Q: What is the starting design, and how does it sit on its target?

A: It is a 79-residue minibinder against a MaoC family dehydratase from Novosphingobium sp. Structures and binding changes alike are computed rather than measured, with each outcome reflecting how a structure prediction model judges the variant's interface.

The target sequence is: MPGRFYDEWNVGDRITHQPSRTVTETDNLLFTAMTHNMQPLHLDAETAKQSEFGQILVNSTFTFSLAVGLSIADTTVGTLIANLGFDKVVTPKPTFIGDTLTCSSEVLEMRESKSRPEVGIVTFRHELTNQRGETALSCTRTVMLKKKPG

The starting binder sequence is: SIEEEKEEIKREIYRLIEEMIEILKKYGPGDEVAEQYIKSLKAIARRVKRLDLTKVELLILKGSLEWLKLLIERKWKYR

Predicted complex (target, then binder):
Amino acid sequence: MPGRFYDEWNVGDRITHQPSRTVTETDNLLFTAMTHNMQPLHLDAETAKQSEFGQILVNSTFTFSLAVGLSIADTTVGTLIANLGFDKVVTPKPTFIGDTLTCSSEVLEMRESKSRPEVGIVTFRHELTNQRGETALSCTRTVMLKKKPG
Amino acid sequence: SIEEEKEEIKREIYRLIEEMIEILKKYGPGDEVAEQYIKSLKAIARRVKRLDLTKVELLILKGSLEWLKLLIERKWKYR
Repeated sequence: MPGRFYDEWNVGDRITHQPSRTVTETDNLLFTAMTHNMQPLHLDAETAKQSEFGQILVNSTFTFSLAVGLSIADTTVGTLIANLGFDKVVTPKPTFIGDTLTCSSEVLEMRESKSRPEVGIVTFRHELTNQRGETALSCTRTVMLKKKPG
Repeated sequence: SIEEEKEEIKREIYRLIEEMIEILKKYGPGDEVAEQYIKSLKAIARRVKRLDLTKVELLILKGSLEWLKLLIERKWKYR
């Protein structure tokens, strides 16, 4: 099901998004270079080997972006007016190259807009779970959504 | 050919990386941030040699590195 209008959501709604996404070396390389995150921990195997992680640590801003991207086809494509903000972006467990991430979303809050009665405000929680059952990333995303026409 | 085009783009990437490393060594000796950047740049070059990146992926990486070089110049060379 594509994105829903504000009127079609209920607090507590949950979706597990498909398909999952396996993180590749190329994903991490391109995103990290594109965003100029020159931390050797994300790029240099020898530096990463010496770290507490023992291997390349995937750029957490990539996993954040992926969480949002994996969620939109089932949530906000076609009904989003704007993202209003992101909060509580946390990475409880590290992500490594080869990890497979599954995104799920939950509606935490909904509210009407006083100044714009044709829109509603929804706060989602987005989570990435890896193949080990661990939470790799969690965030909240607050969006302005269209209401159903007519 | 696509393979010839890919090799040309790779050569440009290596040149950009080498140029950035030389700037960091010349203008940032003893600078720990510059040393970290050098490690990352060398790691990028190794990935390009090992991974079979597509033409599109190589062009994205090249464009990103062109911007990175400008930032490195402003931070170390033209500060």

The binder's second helix covers the target's M38, P40, L43 and L29, with arginines forming salt bridges to the target's E25 and D44. A loop passes over the target's E25 and T26, and the third helix runs along its L30, A33 and H36. Every edit is to the binder, and each variant is built on the running best and compared with it.

Q: What happens with L to E at position 41, R to E at position 47 and I to T at position 60?

A: This variant is a poorer predicted binder. It has no reliable placement, so its new contacts are unknown. In the start, binder L41 rests on target M38, R47 pairs with target E25, and I60 grazes target M34. Putting acids beside a methionine and another acid could be costly.

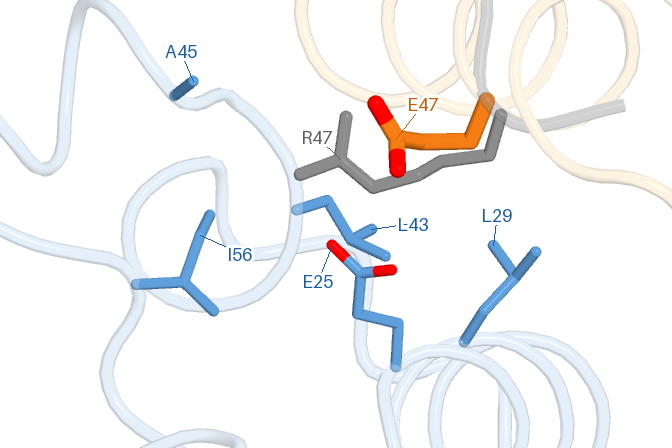
R to E at position 47 near target E25, L29 and L43, with the old side chain gray, the new one orange and target residues blue. Dashes in these pictures mark polar contacts in a single prediction; the text counts only contacts that most of the models share.

Q: What about L to M at position 53 with L to A at position 61?

A: Predicted binding is far weaker, again without a dependable pose. The binder's loop residue L53 originally lies against target T26, while L61 on the third helix skims target L29, L30 and A33. Alanine might leave a hollow there, but the two effects cannot be separated.

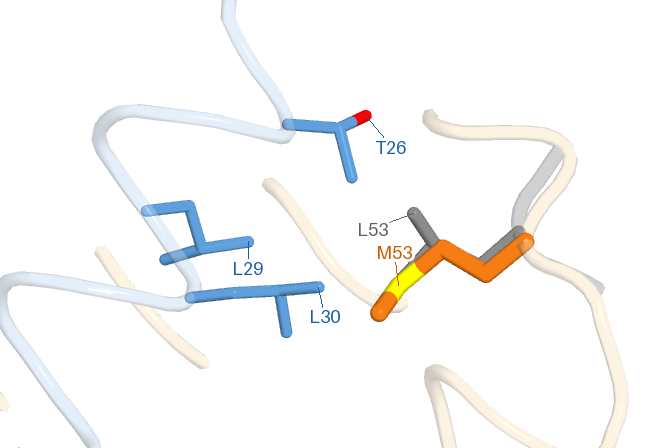
L to M at position 53, with target T26, L29 and L30.

Q: And L to D at position 53 with L to I at position 61?

A: This is a much poorer predicted binder, and its position on the target is uncertain. Aspartate puts a charge where leucine meets target T26, and isoleucine branches closer to the helix backbone. Either could disturb the fit.

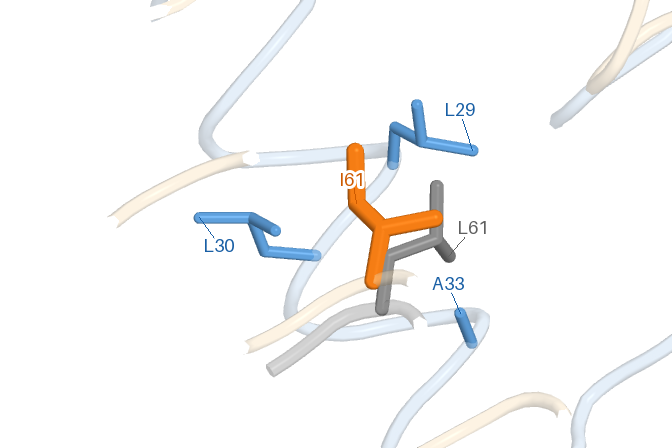
L to I at position 61, with target L29, L30 and A33.

Q: How does A to M at position 43 fare alongside E to Q at position 57?

A: It is predicted to bind far more weakly, with no settled arrangement. Binder A43 sits against target L43 and D44, where methionine may be too bulky. Binder E57, which lies on target T26 and L30, also loses its charge.

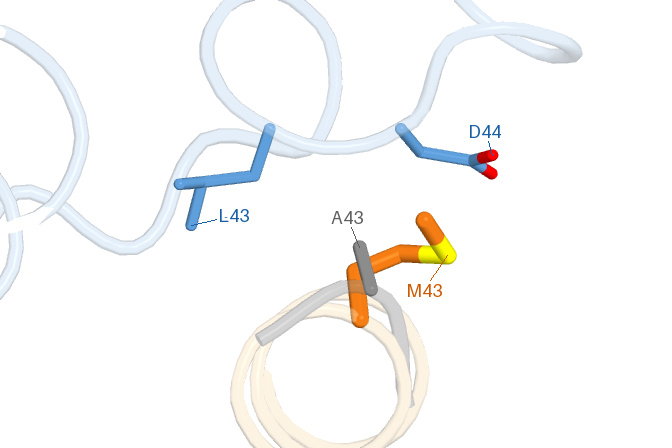
A to M at position 43, with target L43 and D44.

Q: What follows from A to G at position 43 and W to S at position 67?

A: The variant is a better predicted binder and becomes the running best. Glycine only brushes target L43 and D44, perhaps easing a tight spot. Serine hydrogen-bonds to target H36, which tryptophan hardly reaches. The gain comes even though binder R47 loses its hydrogen bond to the backbone of target L43.

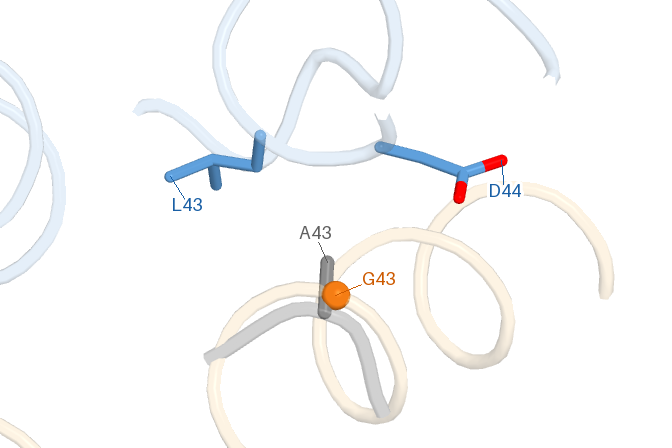
A to G at position 43, with target L43 and D44.

Q: What about Q to F at position 36, R to K at position 46 and R to H at position 50?

A: Predicted binding weakens. Phenylalanine lies on target P40 as glutamine does, but the salt bridges from binder R46 to target D44 and binder R50 to target E25 both disappear. That loss is a plausible cause: lysine keeps the charge but makes no lasting contact, and histidine is shorter and mostly neutral.

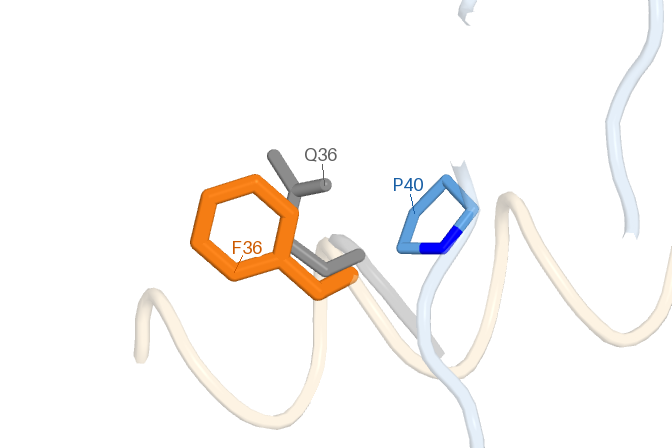
Q to F at position 36, with target P40.

Q: And L to Q at position 51 with L to Y at position 61?

A: The result is a far poorer predicted binder with no trustworthy pose. In the running best, binder L51 leans on target E25 and L61 on target L30. Glutamine makes the loop more polar, and tyrosine may crowd the helix.

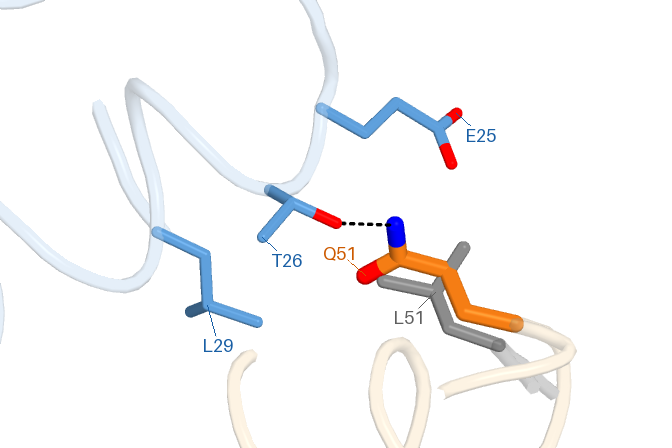
L to Q at position 51, with target E25, T26 and L29.

Q: What comes of Q to N at position 36, L to M at position 53 and I to D at position 60?

A: This variant is predicted to bind more tightly, and all three edits carry forward. Asparagine stays on target P40. Flexible methionine keeps target T26 and also reaches L29, a possible source of the gain. Aspartate skims target L30, where isoleucine skims M34. Methionine's showing here casts suspicion on its earlier partner, alanine at binder position 61.

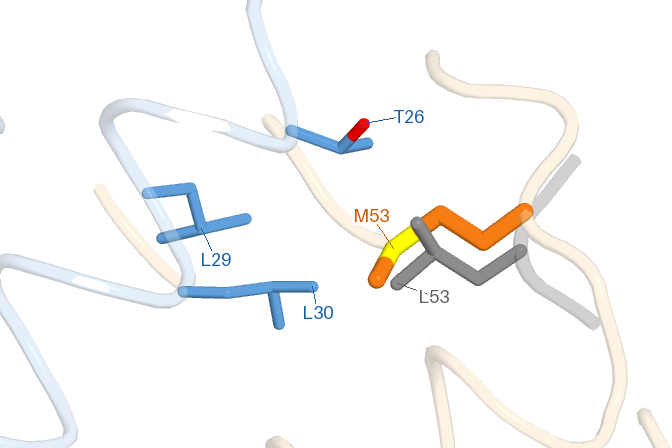
L to M at position 53, with target T26, L29 and L30.

Q: What about D to I at position 60 with L to I at position 68?

A: Predicted binding drops sharply. The restored isoleucine at 60 settles against target L30. At 68, leucine spans target H36 and M38, whereas isoleucine meets A33 and H36. Losing M38 may matter, though giving up the aspartate could too.

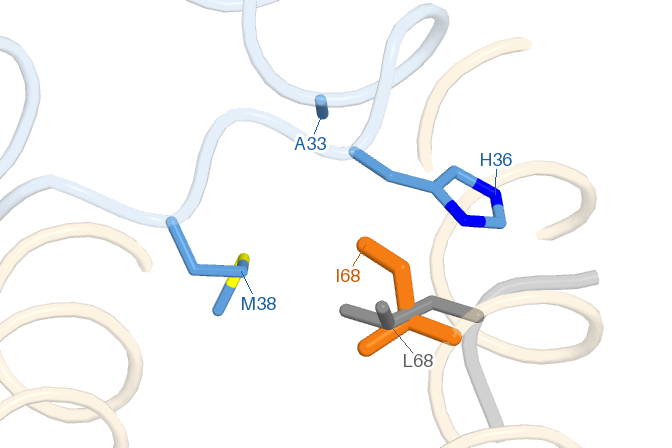
L to I at position 68, with target A33, H36 and M38.

Q: How about N to Q at position 36 and R to A at position 47?

A: This is a better predicted binder and the new running best. Glutamine returns to target P40. Alanine gives up arginine's salt bridge to target E25 and only grazes E25 and L29, while binder S67 loses its hydrogen bond to target H36. These contacts do not explain the gain, but they suggest that this salt bridge is dispensable.

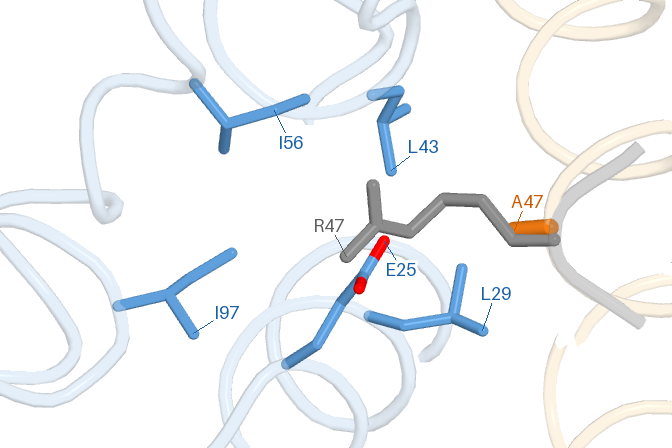
R to A at position 47, with target E25, L29 and L43.

Q: What happens with Y to L at position 37 and S to A at position 40?

A: The variant is predicted to bind more weakly. Leucine still meets target M38, and alanine nestles among target M38, P40 and L43, but serine's hydrogen bond to the M38 backbone is gone. That may outweigh binder I44 reaching target M38 and binder S67 regaining its bond to target H36.

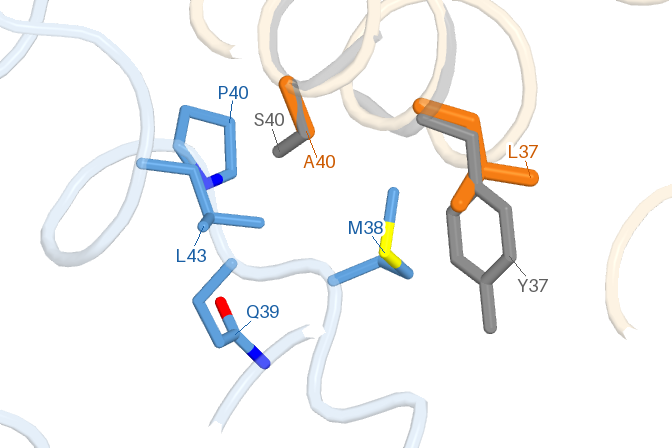
S to A at position 40 and Y to L at position 37, with target M38, Q39, P40 and L43.

Q: And M to Q at position 53, E to I at position 57 and L to F at position 68?

A: Together they make a much poorer predicted binder. Glutamine trades methionine's contact with target L29 for a hydrogen bond to T26. Isoleucine keeps target T26 but loses L30. Phenylalanine still covers target H36 and M38, yet binder L41 comes off M38. Thinner nonpolar packing may be the cause.

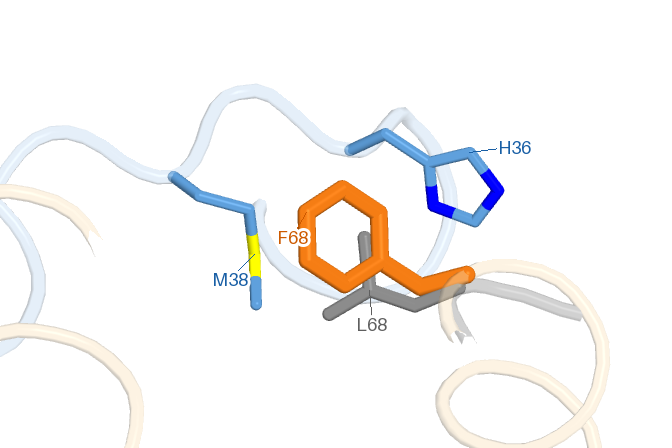
L to F at position 68, with target H36 and M38.

Q: What about Y to W at position 37 with G to E at position 43?

A: Binding is predicted to be far weaker, and no clear pose emerges. Tryptophan enlarges a side chain that rests on target M38. Glutamate adds bulk and negative charge where glycine faces target L43 and D44, so crowding or repulsion is plausible.

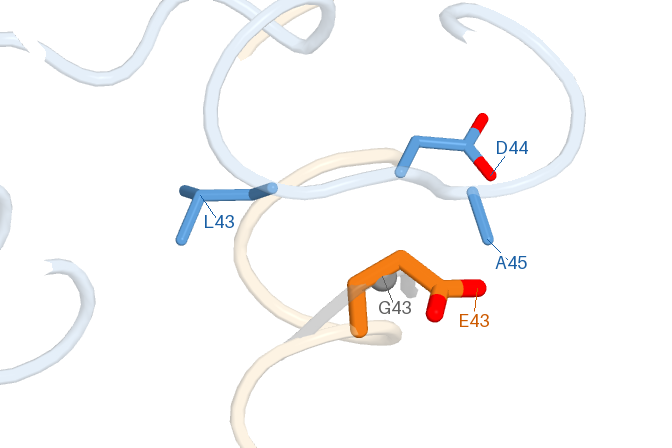
G to E at position 43, with target L43, D44 and A45.

Q: How do L to E at position 71 and R to E at position 74 fare?

A: They give a better predicted binder, which becomes the running best. Leucine at 71 scarcely reaches target H36, whereas glutamate lies against it and hydrogen-bonds to it, a natural pairing for histidine. Binder S67 bonds to that histidine again too. Position 74 has no consistent target contact either way, though its charge reversal could contribute.

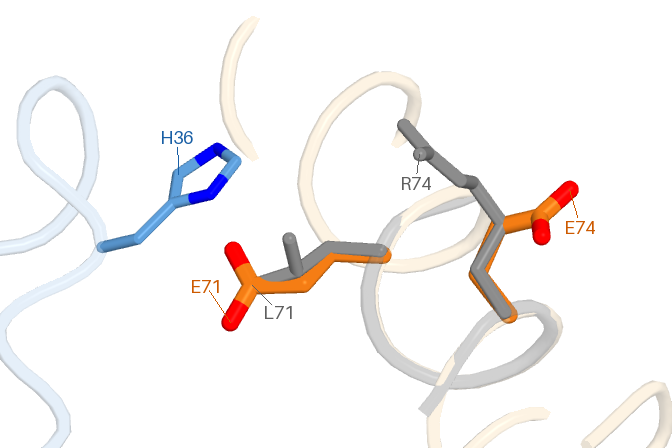
L to E at position 71 and R to E at position 74, with target H36.

Q: What follows from G to S at position 43 and R to K at position 50?

A: Predicted binding falls steeply. Serine presses on target L43 and D44 and hydrogen-bonds to D44, binder K39 also reaches D44, and lysine at 50 keeps the salt bridge to target E25. However, binder S40 loses target L43, hinting that even a small side chain at 43 shifts the helix.

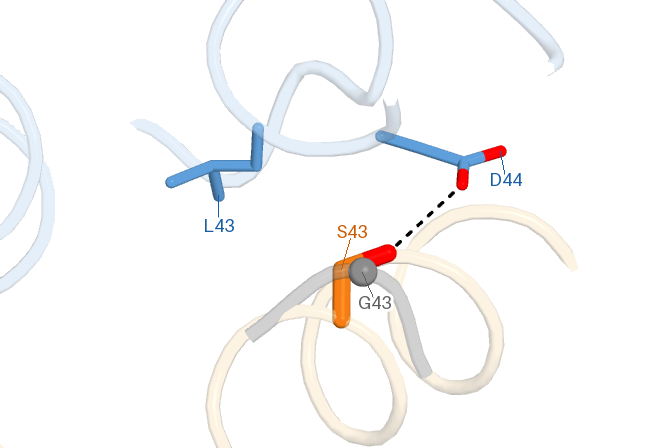
G to S at position 43, with target L43 and D44.

Q: And I to V at position 44 with E to L at position 71?

A: This variant is a poorer predicted binder. Valine retains isoleucine's contacts with target L29 and L43, though it is smaller. Leucine cannot keep glutamate's hydrogen bond and drifts from target H36, the more visible loss.

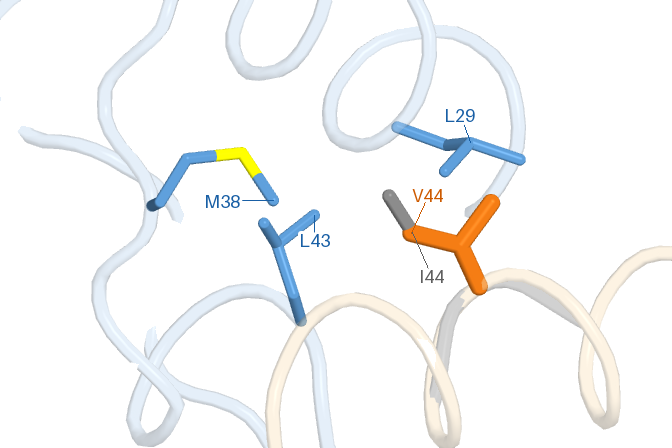
I to V at position 44, with target L29, M38 and L43.

Q: What about L to K at position 41, D to H at position 60 and E to V at position 71?

A: It is predicted to bind much more weakly. Lysine loosens leucine's contact with target M38, and valine forfeits the hydrogen bond to target H36. Histidine settles on target M34, which aspartate only brushes, and binder I44 reaches target M38, but these additions apparently do not compensate.

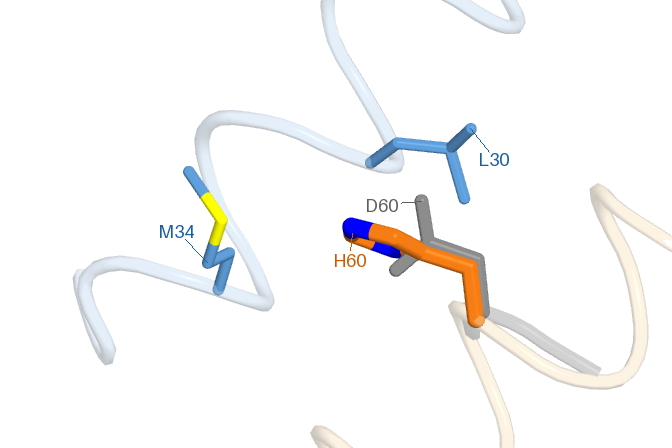
D to H at position 60, with target L30 and M34.

Q: What happens with Q to E at position 36 and E to R at position 57?

A: Predicted binding is weaker. Position 36 stays on target P40 and position 57 on target T26 and L30, but binder M53 loses target L29. The long arginine may disturb the nearby loop, although both edits also change charge.

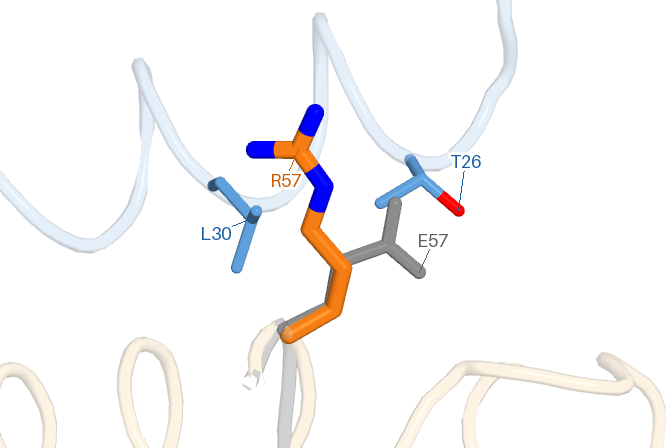
E to R at position 57, with target T26 and L30.

Q: And S to A at position 40 with G to P at position 43?

A: This is a far poorer predicted binder. Alanine loses serine's hydrogen bond to the backbone of target M38 and its contact with target L43. Proline pushes against target L43 and D44 and may distort the helix. Binder M53 also leaves target L29.

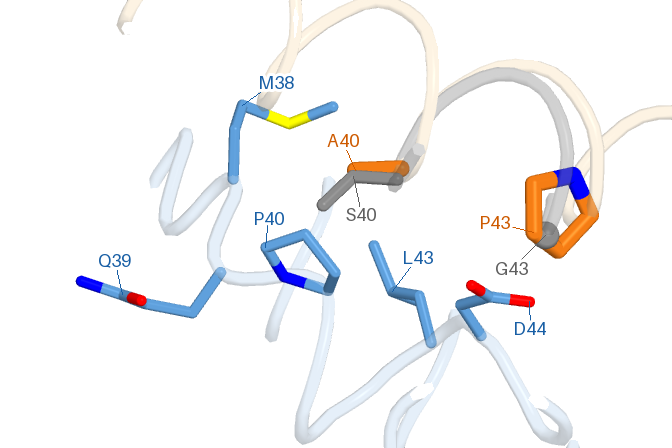
S to A at position 40 and G to P at position 43, with target M38, Q39, P40, L43 and D44.

Q: Which design is best overall?

A: The variant that introduces E71 and E74, which also carries G43, A47, M53, D60 and S67. It is a far better predicted binder than the start, with a confidently modelled interface.

Its sequence is: SIEEEKEEIKREIYRLIEEMIEILKKYGPGDEVAEQYIKSLKGIARAVKRLDMTKVELLDLKGSLESLKLEIEEKWKYR

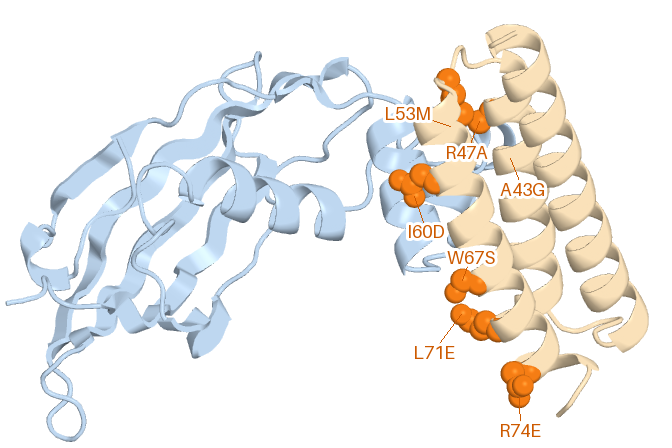
The whole final complex, with the target pale blue, the binder pale orange and side chains that differ from the start as orange spheres.

Q: What does this target want from a binder?

A: Edits always come in groups, so individual preferences are inferences. The predictions favor nonpolar cover for target L29, L30, M38 and L43, supplied by binder L41, I44, M53, L61 and L68, with Y37 also on target M38. They favor polar partners around that patch: binder S40 for the backbone of target M38, S67 and E71 for target H36, and R46 and R50 for target D44 and E25. Glycine suits binder position 43, alanine suffices at 47, and the favored design keeps E57 and D60.

The predictions argue against adding a side chain at binder position 43, putting a charge at 41, replacing the leucines at 61 and 68, or losing the hydrogen bonds from 40 and 71. An extra contact does not by itself improve predicted binding.